Designing a minibinder against an archaemetzincin

The target is archaemetzincin from Haloarcula marismortui, a member of a family of zinc metalloproteases. The site combines a short strand, nearby histidines, an arginine-rich loop and several aromatic and acidic side chains.

Target sequence: MHVDIVPVGEVSAQVKREASDGLRSVYDCEVSMHEPQSIPAGAYDGDRDQYRAEEFIDLARRVGSGGKNIAITPKDLFYRRRNYVFGLAYLGGSGSVISTYRLQTSSDGGFSNRSAGEIFSQRVRKEVVHEVGHTLGLEHCDNKRCVMNFSPTVRQVDVKEVSLCGSCQRNVL

Starting binder, 65 residues: MIFKTLDEVAEYFEENFNGKERERALKEISENSDEILEDMKEFGKEKGSSKFTFEEIYRIIFPRI

A model of the two together, with the target as the first chain:
Amino acid sequence: MHVDIVPVGEVSAQVKREASDGLRSVYDCEVSMHEPQSIPAGAYDGDRDQYRAEEFIDLARRVGSGGKNIAITPKDLFYRRRNYVFGLAYLGGSGSVISTYRLQTSSDGGFSNRSAGEIFSQRVRKEVVHEVGHTLGLEHCDNKRCVMNFSPTVRQVDVKEVSLCGSCQRNVL
Amino acid sequence: MIFKTLDEVAEYFEENFNGKERERALKEISENSDEILEDMKEFGKEKGSSKFTFEEIYRIIFPRI
Repeated sequence: MHVDIVPVGEVSAQVKREASDGLRSVYDCEVSMHEPQSIPAGAYDGDRDQYRAEEFIDLARRVGSGGKNIAITPKDLFYRRRNYVFGLAYLGGSGSVISTYRLQTSSDGGFSNRSAGEIFSQRVRKEVVHEVGHTLGLEHCDNKRCVMNFSPTVRQVDVKEVSLCGSCQRNVL
Repeated sequence: MIFKTLDEVAEYFEENFNGKERERALKEISENSDEILEDMKEFGKEKGSSKFTFEEIYRIIFPRI
């Protein structure tokens, strides 16, 4: 399996490394890092001050040439009626996106001795692995420790593992 | 290809796809038909048409967050 990572906007070296390392570690895949792309012209919604997640997926699919493409952006994303999303993927398809915009906040302070930078890095890994998991056909998992657990808040992201649970591993491997 | 109803979409997947992709699509349609129909109506209002391309249908059925 090969995953094309498509940075969109200004994406730090730390984020690129965590995305690559997370995918290689969990899926044992090859990863290509593409040159940064400009924000899609039609993505911005002025009333929300947010960007349409789907436009980033479309861009990643155009820029990447592999079977799996993931956009990474620092812009705040929305999807349909949700106030925001950390990411979006097409189930069993070729495209996905994650946003680091809401992952960069300070640590929750009370639950971890980890630095804010380490917490951020783990959140990036978890979200990237999660969305690529959807492109492999994985649904949300009821196991709260599984990376495929539905985690609409960073607190929920922080309690799960980067890895797939045994059941989810059997579904993709 | 142009679709007006969810039955047309299901028939298209039955006739033109196989394996896991076919199974996923038909399962999603059967289990979430009311949600898919509501999303088709909402998107139809946004675009000014009750006719959908396959790409538009795909973007209604398969997104996950």

The binder meets this site with its second and third helices and its C-terminal tail, and every mutation below is made in the binder. All structures and binding outcomes here are computed predictions, and none has been measured.

1. Does the binder attach to the target better after Arg59 to Lys? Result: Yes, it is predicted to attach slightly better. Both versions of this third-helix residue form a salt bridge with target Asp58, rest on target Tyr90 and lie near the like charge of target Arg61. With lysine, the backbone also hydrogen-bonds to target Arg80, and binder Phe62 reaches target Tyr90. The shorter side chain may ease the fit while keeping the charge. This becomes the working design.

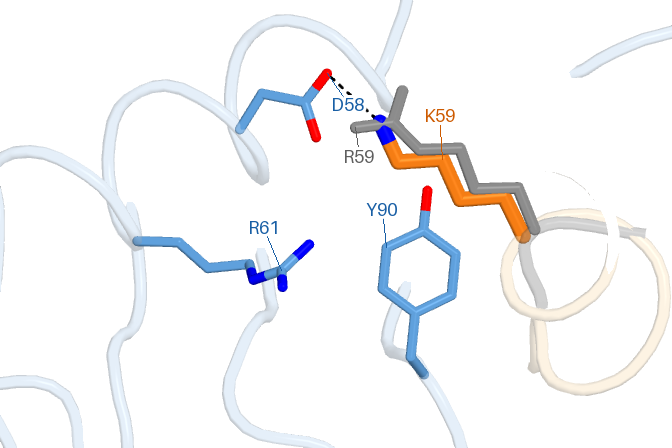
Arg59 to Lys, with the old side chain gray, the new one orange, and target Asp58, Arg61 and Tyr90 blue. Here and below, any dashes link polar atoms that lie close in one sampled model; the text goes by what most predictions agree on, which may be fewer bonds.

2. Say we engineer Ile65 to Phe into the binder. Gain, loss, or no real change in binding? Result: No real change is predicted. At the tail's tip, both residues lie against target Tyr79, Arg82 and Val85. Phenylalanine trades target Phe150 for Leu88, and its backbone bonds to target His134 and His140 as well as His130. The exchanges appear to balance, and the working design keeps isoleucine.

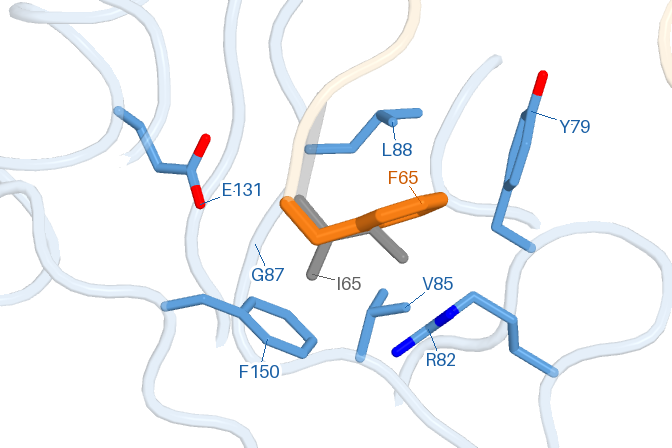
Ile65 to Phe, among target Tyr79, Arg82, Val85, Leu88 and Phe150.

3. Is Pro63 to Val likely to make the binder stickier? Result: Yes, it is modelled as slightly stickier. Proline in the tail sits against target Tyr79 and Tyr90. Branched, nonpolar valine keeps both and also reaches target Leu88, which may offset binder Tyr58 and Phe62 coming away from target Tyr90. Valine is carried forward.

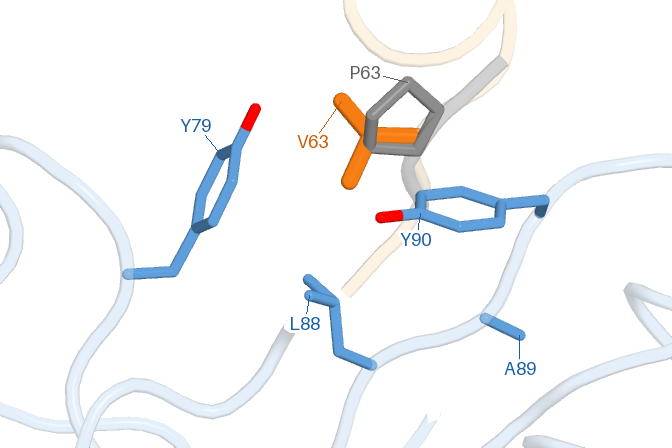
Pro63 to Val, beside target Tyr79, Leu88, Ala89 and Tyr90.

4. Does the binder attach better with both Tyr58 to Gln and Lys59 to Met? Result: No, predicted attachment is about as before. Binder position 58, in the third helix, only grazes the target with either residue. Uncharged Met59 gives up the salt bridge to target Asp58 and the contact with target Tyr90, settling against target Glu54 instead. New contacts between binder Arg24 and target Gly92 may compensate. Neither mutation is kept.

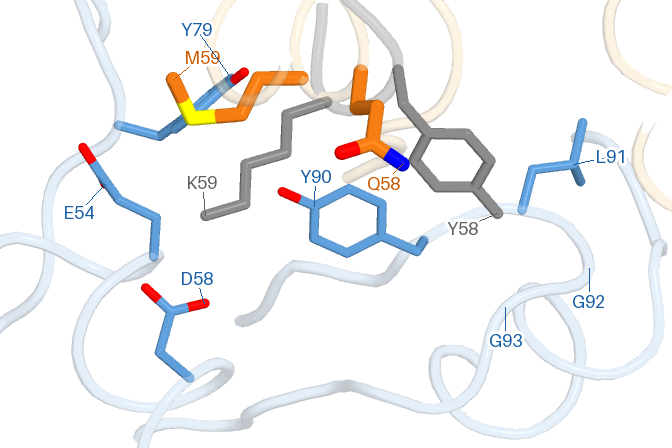
Tyr58 to Gln and Lys59 to Met, near target Glu54, Asp58, Tyr90 and Leu91.

5. Suppose we introduce Phe43 to Thr with Val63 to Pro. Gain, loss, or no real change? Result: No real change in computed binding. On the second helix, Phe43 leans on target Arg80, which the smaller threonine hardly reaches, and proline gives up target Leu88. Meanwhile binder Glu35 and Asp39 gain salt bridges to target Arg81 and Arg80 respectively, perhaps making up the difference. The working design stands.

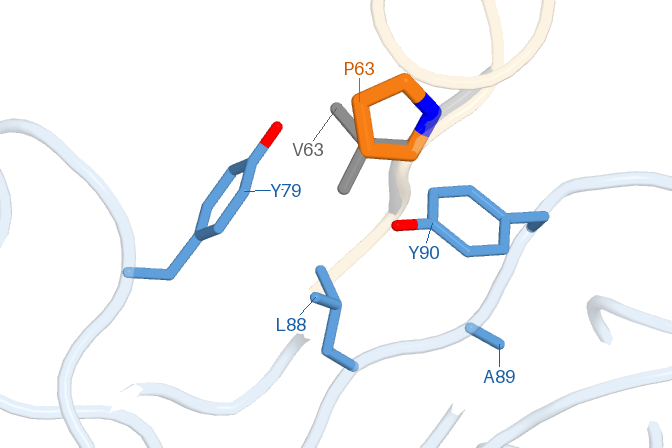
Val63 to Pro, with target Tyr79, Leu88, Ala89 and Tyr90.

6. Are Glu11 to Lys and Ile65 to Phe together likely to make the binder stickier? Result: Yes, it is predicted to be stickier. Binder position 11, in the first helix, has no lasting target contact before or after. The larger Phe65 keeps target Arg82 and Val85, leaves Phe150, and adds Tyr79 and Leu88. The ring may fill this patch better, but it made no difference alone in design 2, so the charge reversal or the changed background could matter too. Both mutations are kept.

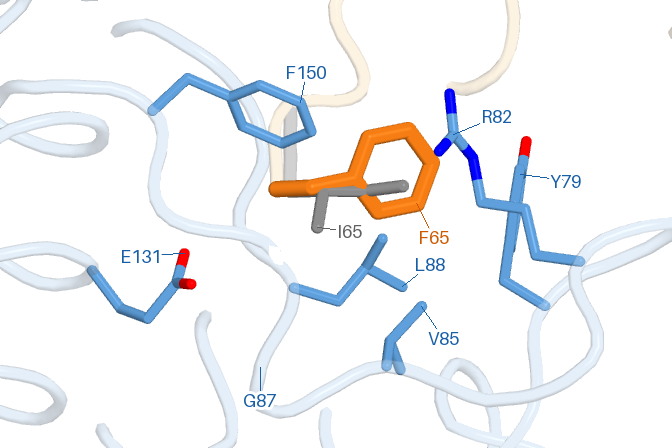
Ile65 to Phe, surrounded by target Tyr79, Arg82, Val85, Leu88 and Phe150.

7. After Arg64 to His, does the binder attach better? Result: No, it is expected to attach about as before. Histidine preserves this tail residue's backbone hydrogen bond with target Ala89 and its packing against target Leu91 and His134. It loses the salt bridge to target Glu139, but binder Lys27 picks up that partner, which may explain the tolerance. Arg64 stays.

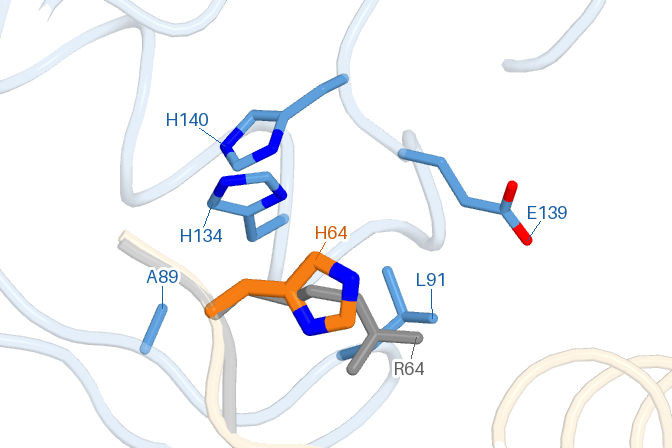
Arg64 to His, near target Ala89, Leu91, His134 and Glu139.

8. Say we make Glu46 to Tyr and Lys59 to Met. Gain, loss, or no real change? Result: A large predicted loss. In the working design, second-helix Glu46 pairs with target Arg80, and Lys59 with target Asp58. Neutral replacements can form neither salt bridge, and the binder can no longer be placed reliably, so its new contacts are unknown. Met59 was tolerated in design 4, which suggests that the tyrosine or the combination is at fault, though neither is isolated. Both are dropped.

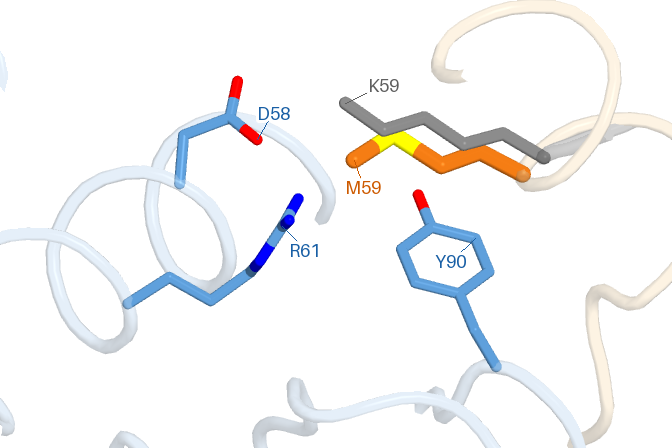
Lys59 to Met, with target Asp58, Arg61 and Tyr90.

9. Is Phe43 to Glu likely to make the binder stickier? Result: Yes, slightly stickier in the prediction. A ring lying against target Arg80 becomes a carboxylate that forms a salt bridge with it. Binder Glu46 loses its own bridge to that arginine, so the benefit may be small because one acid replaces another as partner. Glu43 joins the working design.

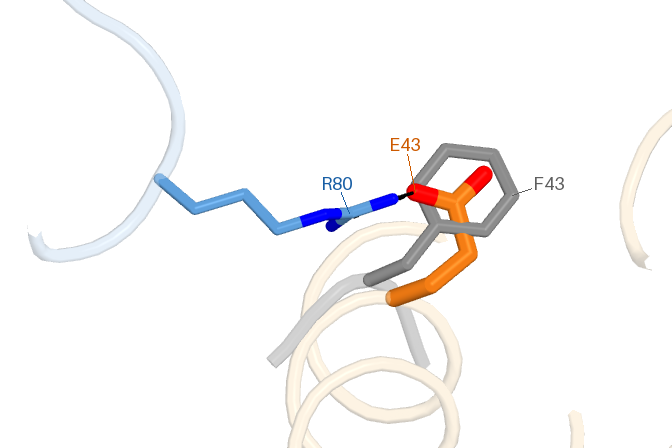
Phe43 to Glu, beside target Arg80.

10. Does the binder attach better after Arg24 to His and Phe65 to Ile? Result: No, it is predicted to attach less well. On the second helix, His24 still touches target Leu91 but exchanges arginine's hydrogen bond to the target Gly137 backbone for one to target Glu139. The smaller Ile65 loses target Tyr79 and Leu88 while regaining Phe150. Either change could be responsible, and neither is kept.

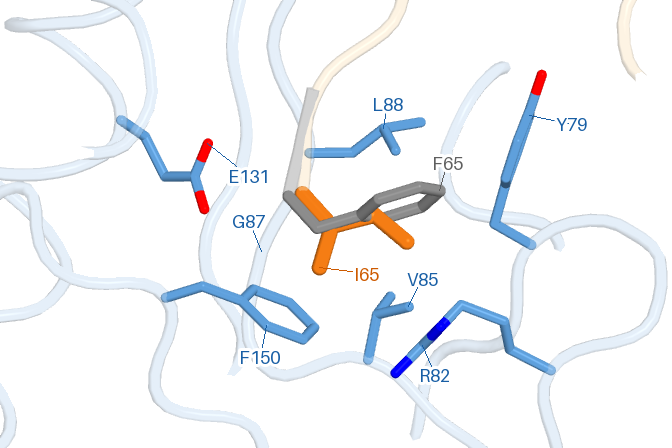
Phe65 to Ile, among target Tyr79, Arg82, Val85, Leu88 and Phe150.

11. Suppose we combine Ala10 to Lys with Glu43 to Thr. Gain, loss, or no real change? Result: A slight computed gain. Threonine replaces the salt bridge to target Arg80 with a hydrogen bond, while binder position 10, in the first helix, forms no persistent target contact either way. These contacts do not clearly explain the gain, and neither mutation can be credited alone. Both go forward.

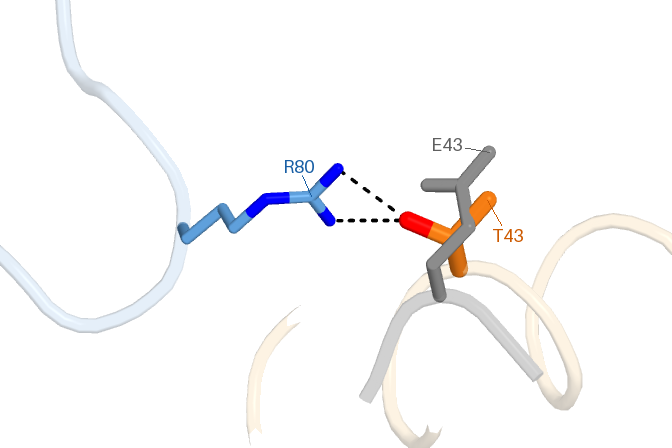
Glu43 to Thr, next to target Arg80.

12. Are Phe62 to Met and Phe65 to Ile likely to make the binder stickier? Result: No, it is modelled as less sticky. In the tail, Met62 retains both the backbone hydrogen bond and the packing with target Leu91, and adds target Tyr90. Ile65 again gives up target Tyr79 and Leu88 for Phe150. Sharing this mutation with design 10 makes it the natural suspect, although it has a companion both times. The working design keeps both phenylalanines.

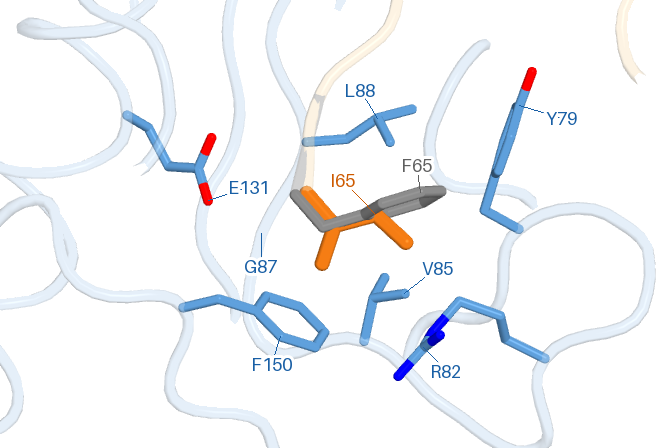
Phe65 to Ile, with target Tyr79, Arg82, Val85, Leu88 and Phe150 around it.

13. With Thr43 to Gln, does the binder attach better than before? Result: No, predicted attachment is weaker. Glutamine lies against target Arg80 without making threonine's hydrogen bond. Binder Asp39 also stops packing against that arginine, though binder Glu46 regains its salt bridge there. Polarity alone seems insufficient, perhaps because the longer side chain puts its polar group out of position. Thr43 stays.

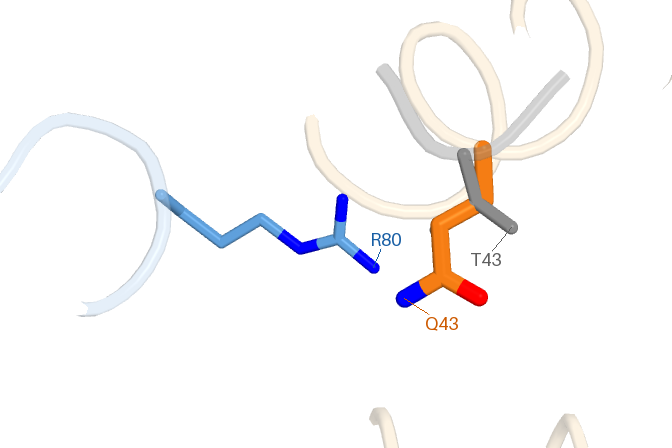
Thr43 to Gln, alongside target Arg80.

14. Say we engineer in Tyr58 to Trp and Phe62 to Arg. Gain, loss, or no real change? Result: A predicted loss. Tryptophan loses tyrosine's hydrogen bond to the target Leu91 backbone and finds no stable partner, while Arg62 keeps phenylalanine's contacts with that leucine. Elsewhere, binder Arg24 lets go of target Leu91 and Gly137. Added bulk or a second positive charge near the leucine may displace it, but the two effects cannot be separated. Both mutations are discarded.

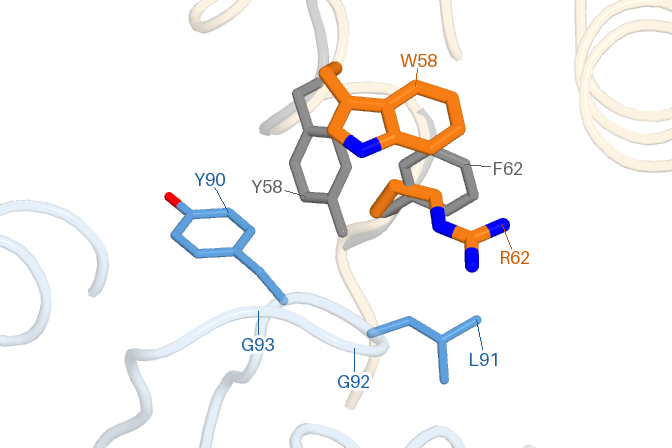
Tyr58 to Trp and Phe62 to Arg, near target Tyr90, Leu91, Gly92 and Gly93.

15. Is Tyr58 to His likely to make the binder stickier? Result: No, predicted binding is essentially unchanged. Histidine also loses the hydrogen bond to the target Leu91 backbone and makes no lasting contact. That bond therefore looks dispensable, and its absence alone is unlikely to explain design 14. The working design retains Tyr58.

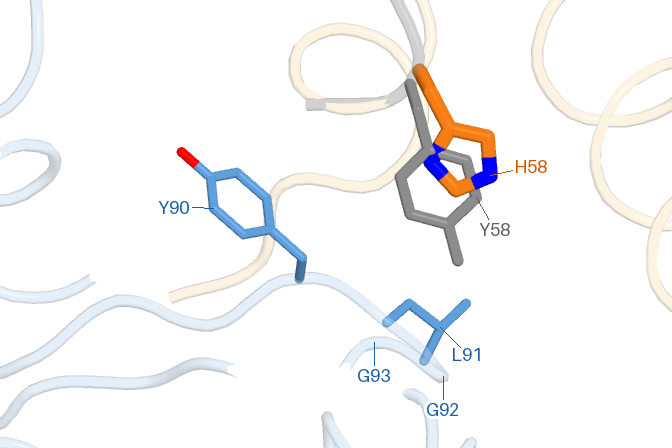
Tyr58 to His, by target Tyr90, Leu91, Gly92 and Gly93.

16. Does the binder attach better after Val63 to Pro on its own? Result: Yes, it is computed to attach slightly better. Proline keeps target Tyr79 and Tyr90 and loses Leu88, so the contacts offer no explanation. The opposite mutation was slightly favored in design 3, when the tail ended in isoleucine. Binder Phe65 now covers target Leu88, possibly making valine's reach redundant, but such small differences deserve caution. Proline is adopted.

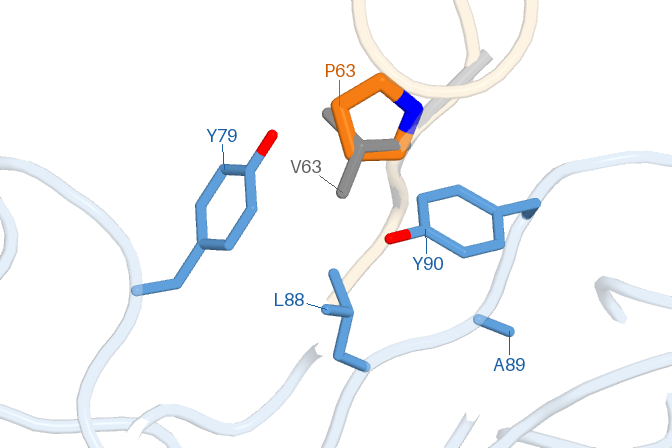
Val63 to Pro, near target Tyr79, Leu88, Ala89 and Tyr90.

17. Suppose we make only Arg24 to His. Gain, loss, or no real change? Result: A loss in predicted binding. Arginine touches target Leu91, hydrogen-bonds to the target Gly137 backbone and forms a salt bridge with target Glu139. Histidine keeps the leucine contact and both touches and hydrogen-bonds to the glutamate, but loses the glycine bond and the salt bridge. Length and charge probably both matter, and this mutation could account for design 10 without any harm from Ile65. Arg24 stays.

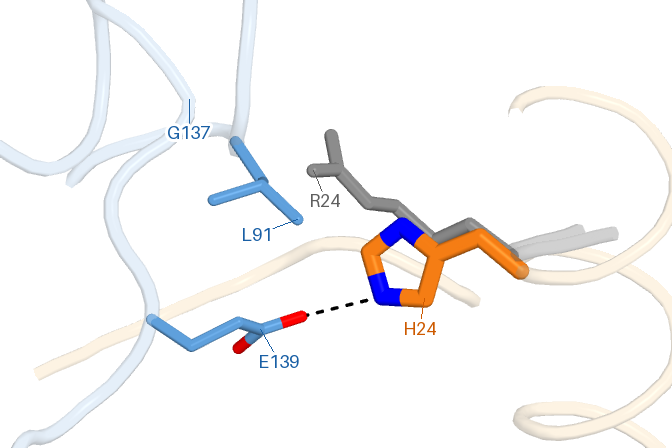
Arg24 to His, with target Leu91, Gly137 and Glu139.

The best overall is design 16, which differs from the start by Ala10 to Lys, Glu11 to Lys, Phe43 to Thr, Arg59 to Lys and Ile65 to Phe. It is predicted to bind far better than the starting binder, with moderate confidence in the modelled interface.

Final sequence: MIFKTLDEVKKYFEENFNGKERERALKEISENSDEILEDMKETGKEKGSSKFTFEEIYKIIFPRF

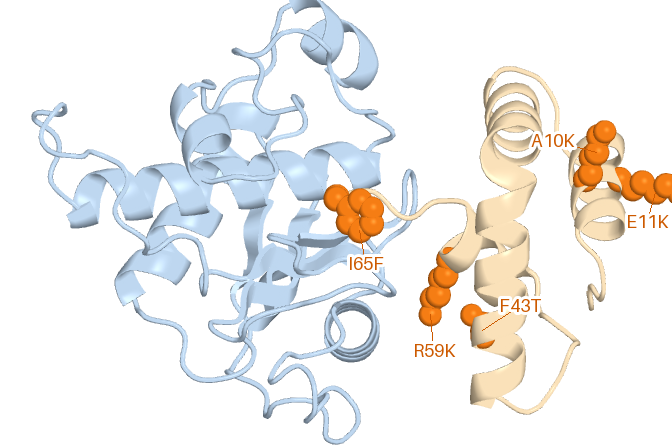
The final complex, with the target pale blue, the binder pale orange and the side chains that differ from the start as orange spheres.

The predictions favor a binder whose tail lies along the target's strand, with the backbones of positions 62 and 64 bonded to target Leu91 and Ala89. Binder position 63 suits a compact nonpolar residue, proline or valine depending on context. At position 65 the predictions lean toward phenylalanine, reaching target Tyr79 and Leu88, although its only isolated test was neutral.

On the binder's second helix, they favor a long, positive arginine at position 24, facing target Gly137 and Glu139. Acids at binder positions 38, 39 and 42 meet target Arg80 and Arg81, though these acids were never varied. Binder position 43 does best when it makes a polar bond to target Arg80, as threonine or glutamate can. On the third helix, lysine is slightly preferred to arginine at position 59, opposite target Asp58. Binder positions 58 and 64 tolerate histidine, and the contribution of binder Lys10 and Lys11 remains unresolved.

The predictions argue against histidine at binder position 24, glutamine at 43, and the pairs Trp58 with Arg62 and Met62 with Ile65. Most strongly, they disfavor replacing the binder's salt-bridging Glu46 and Lys59 together with tyrosine and methionine.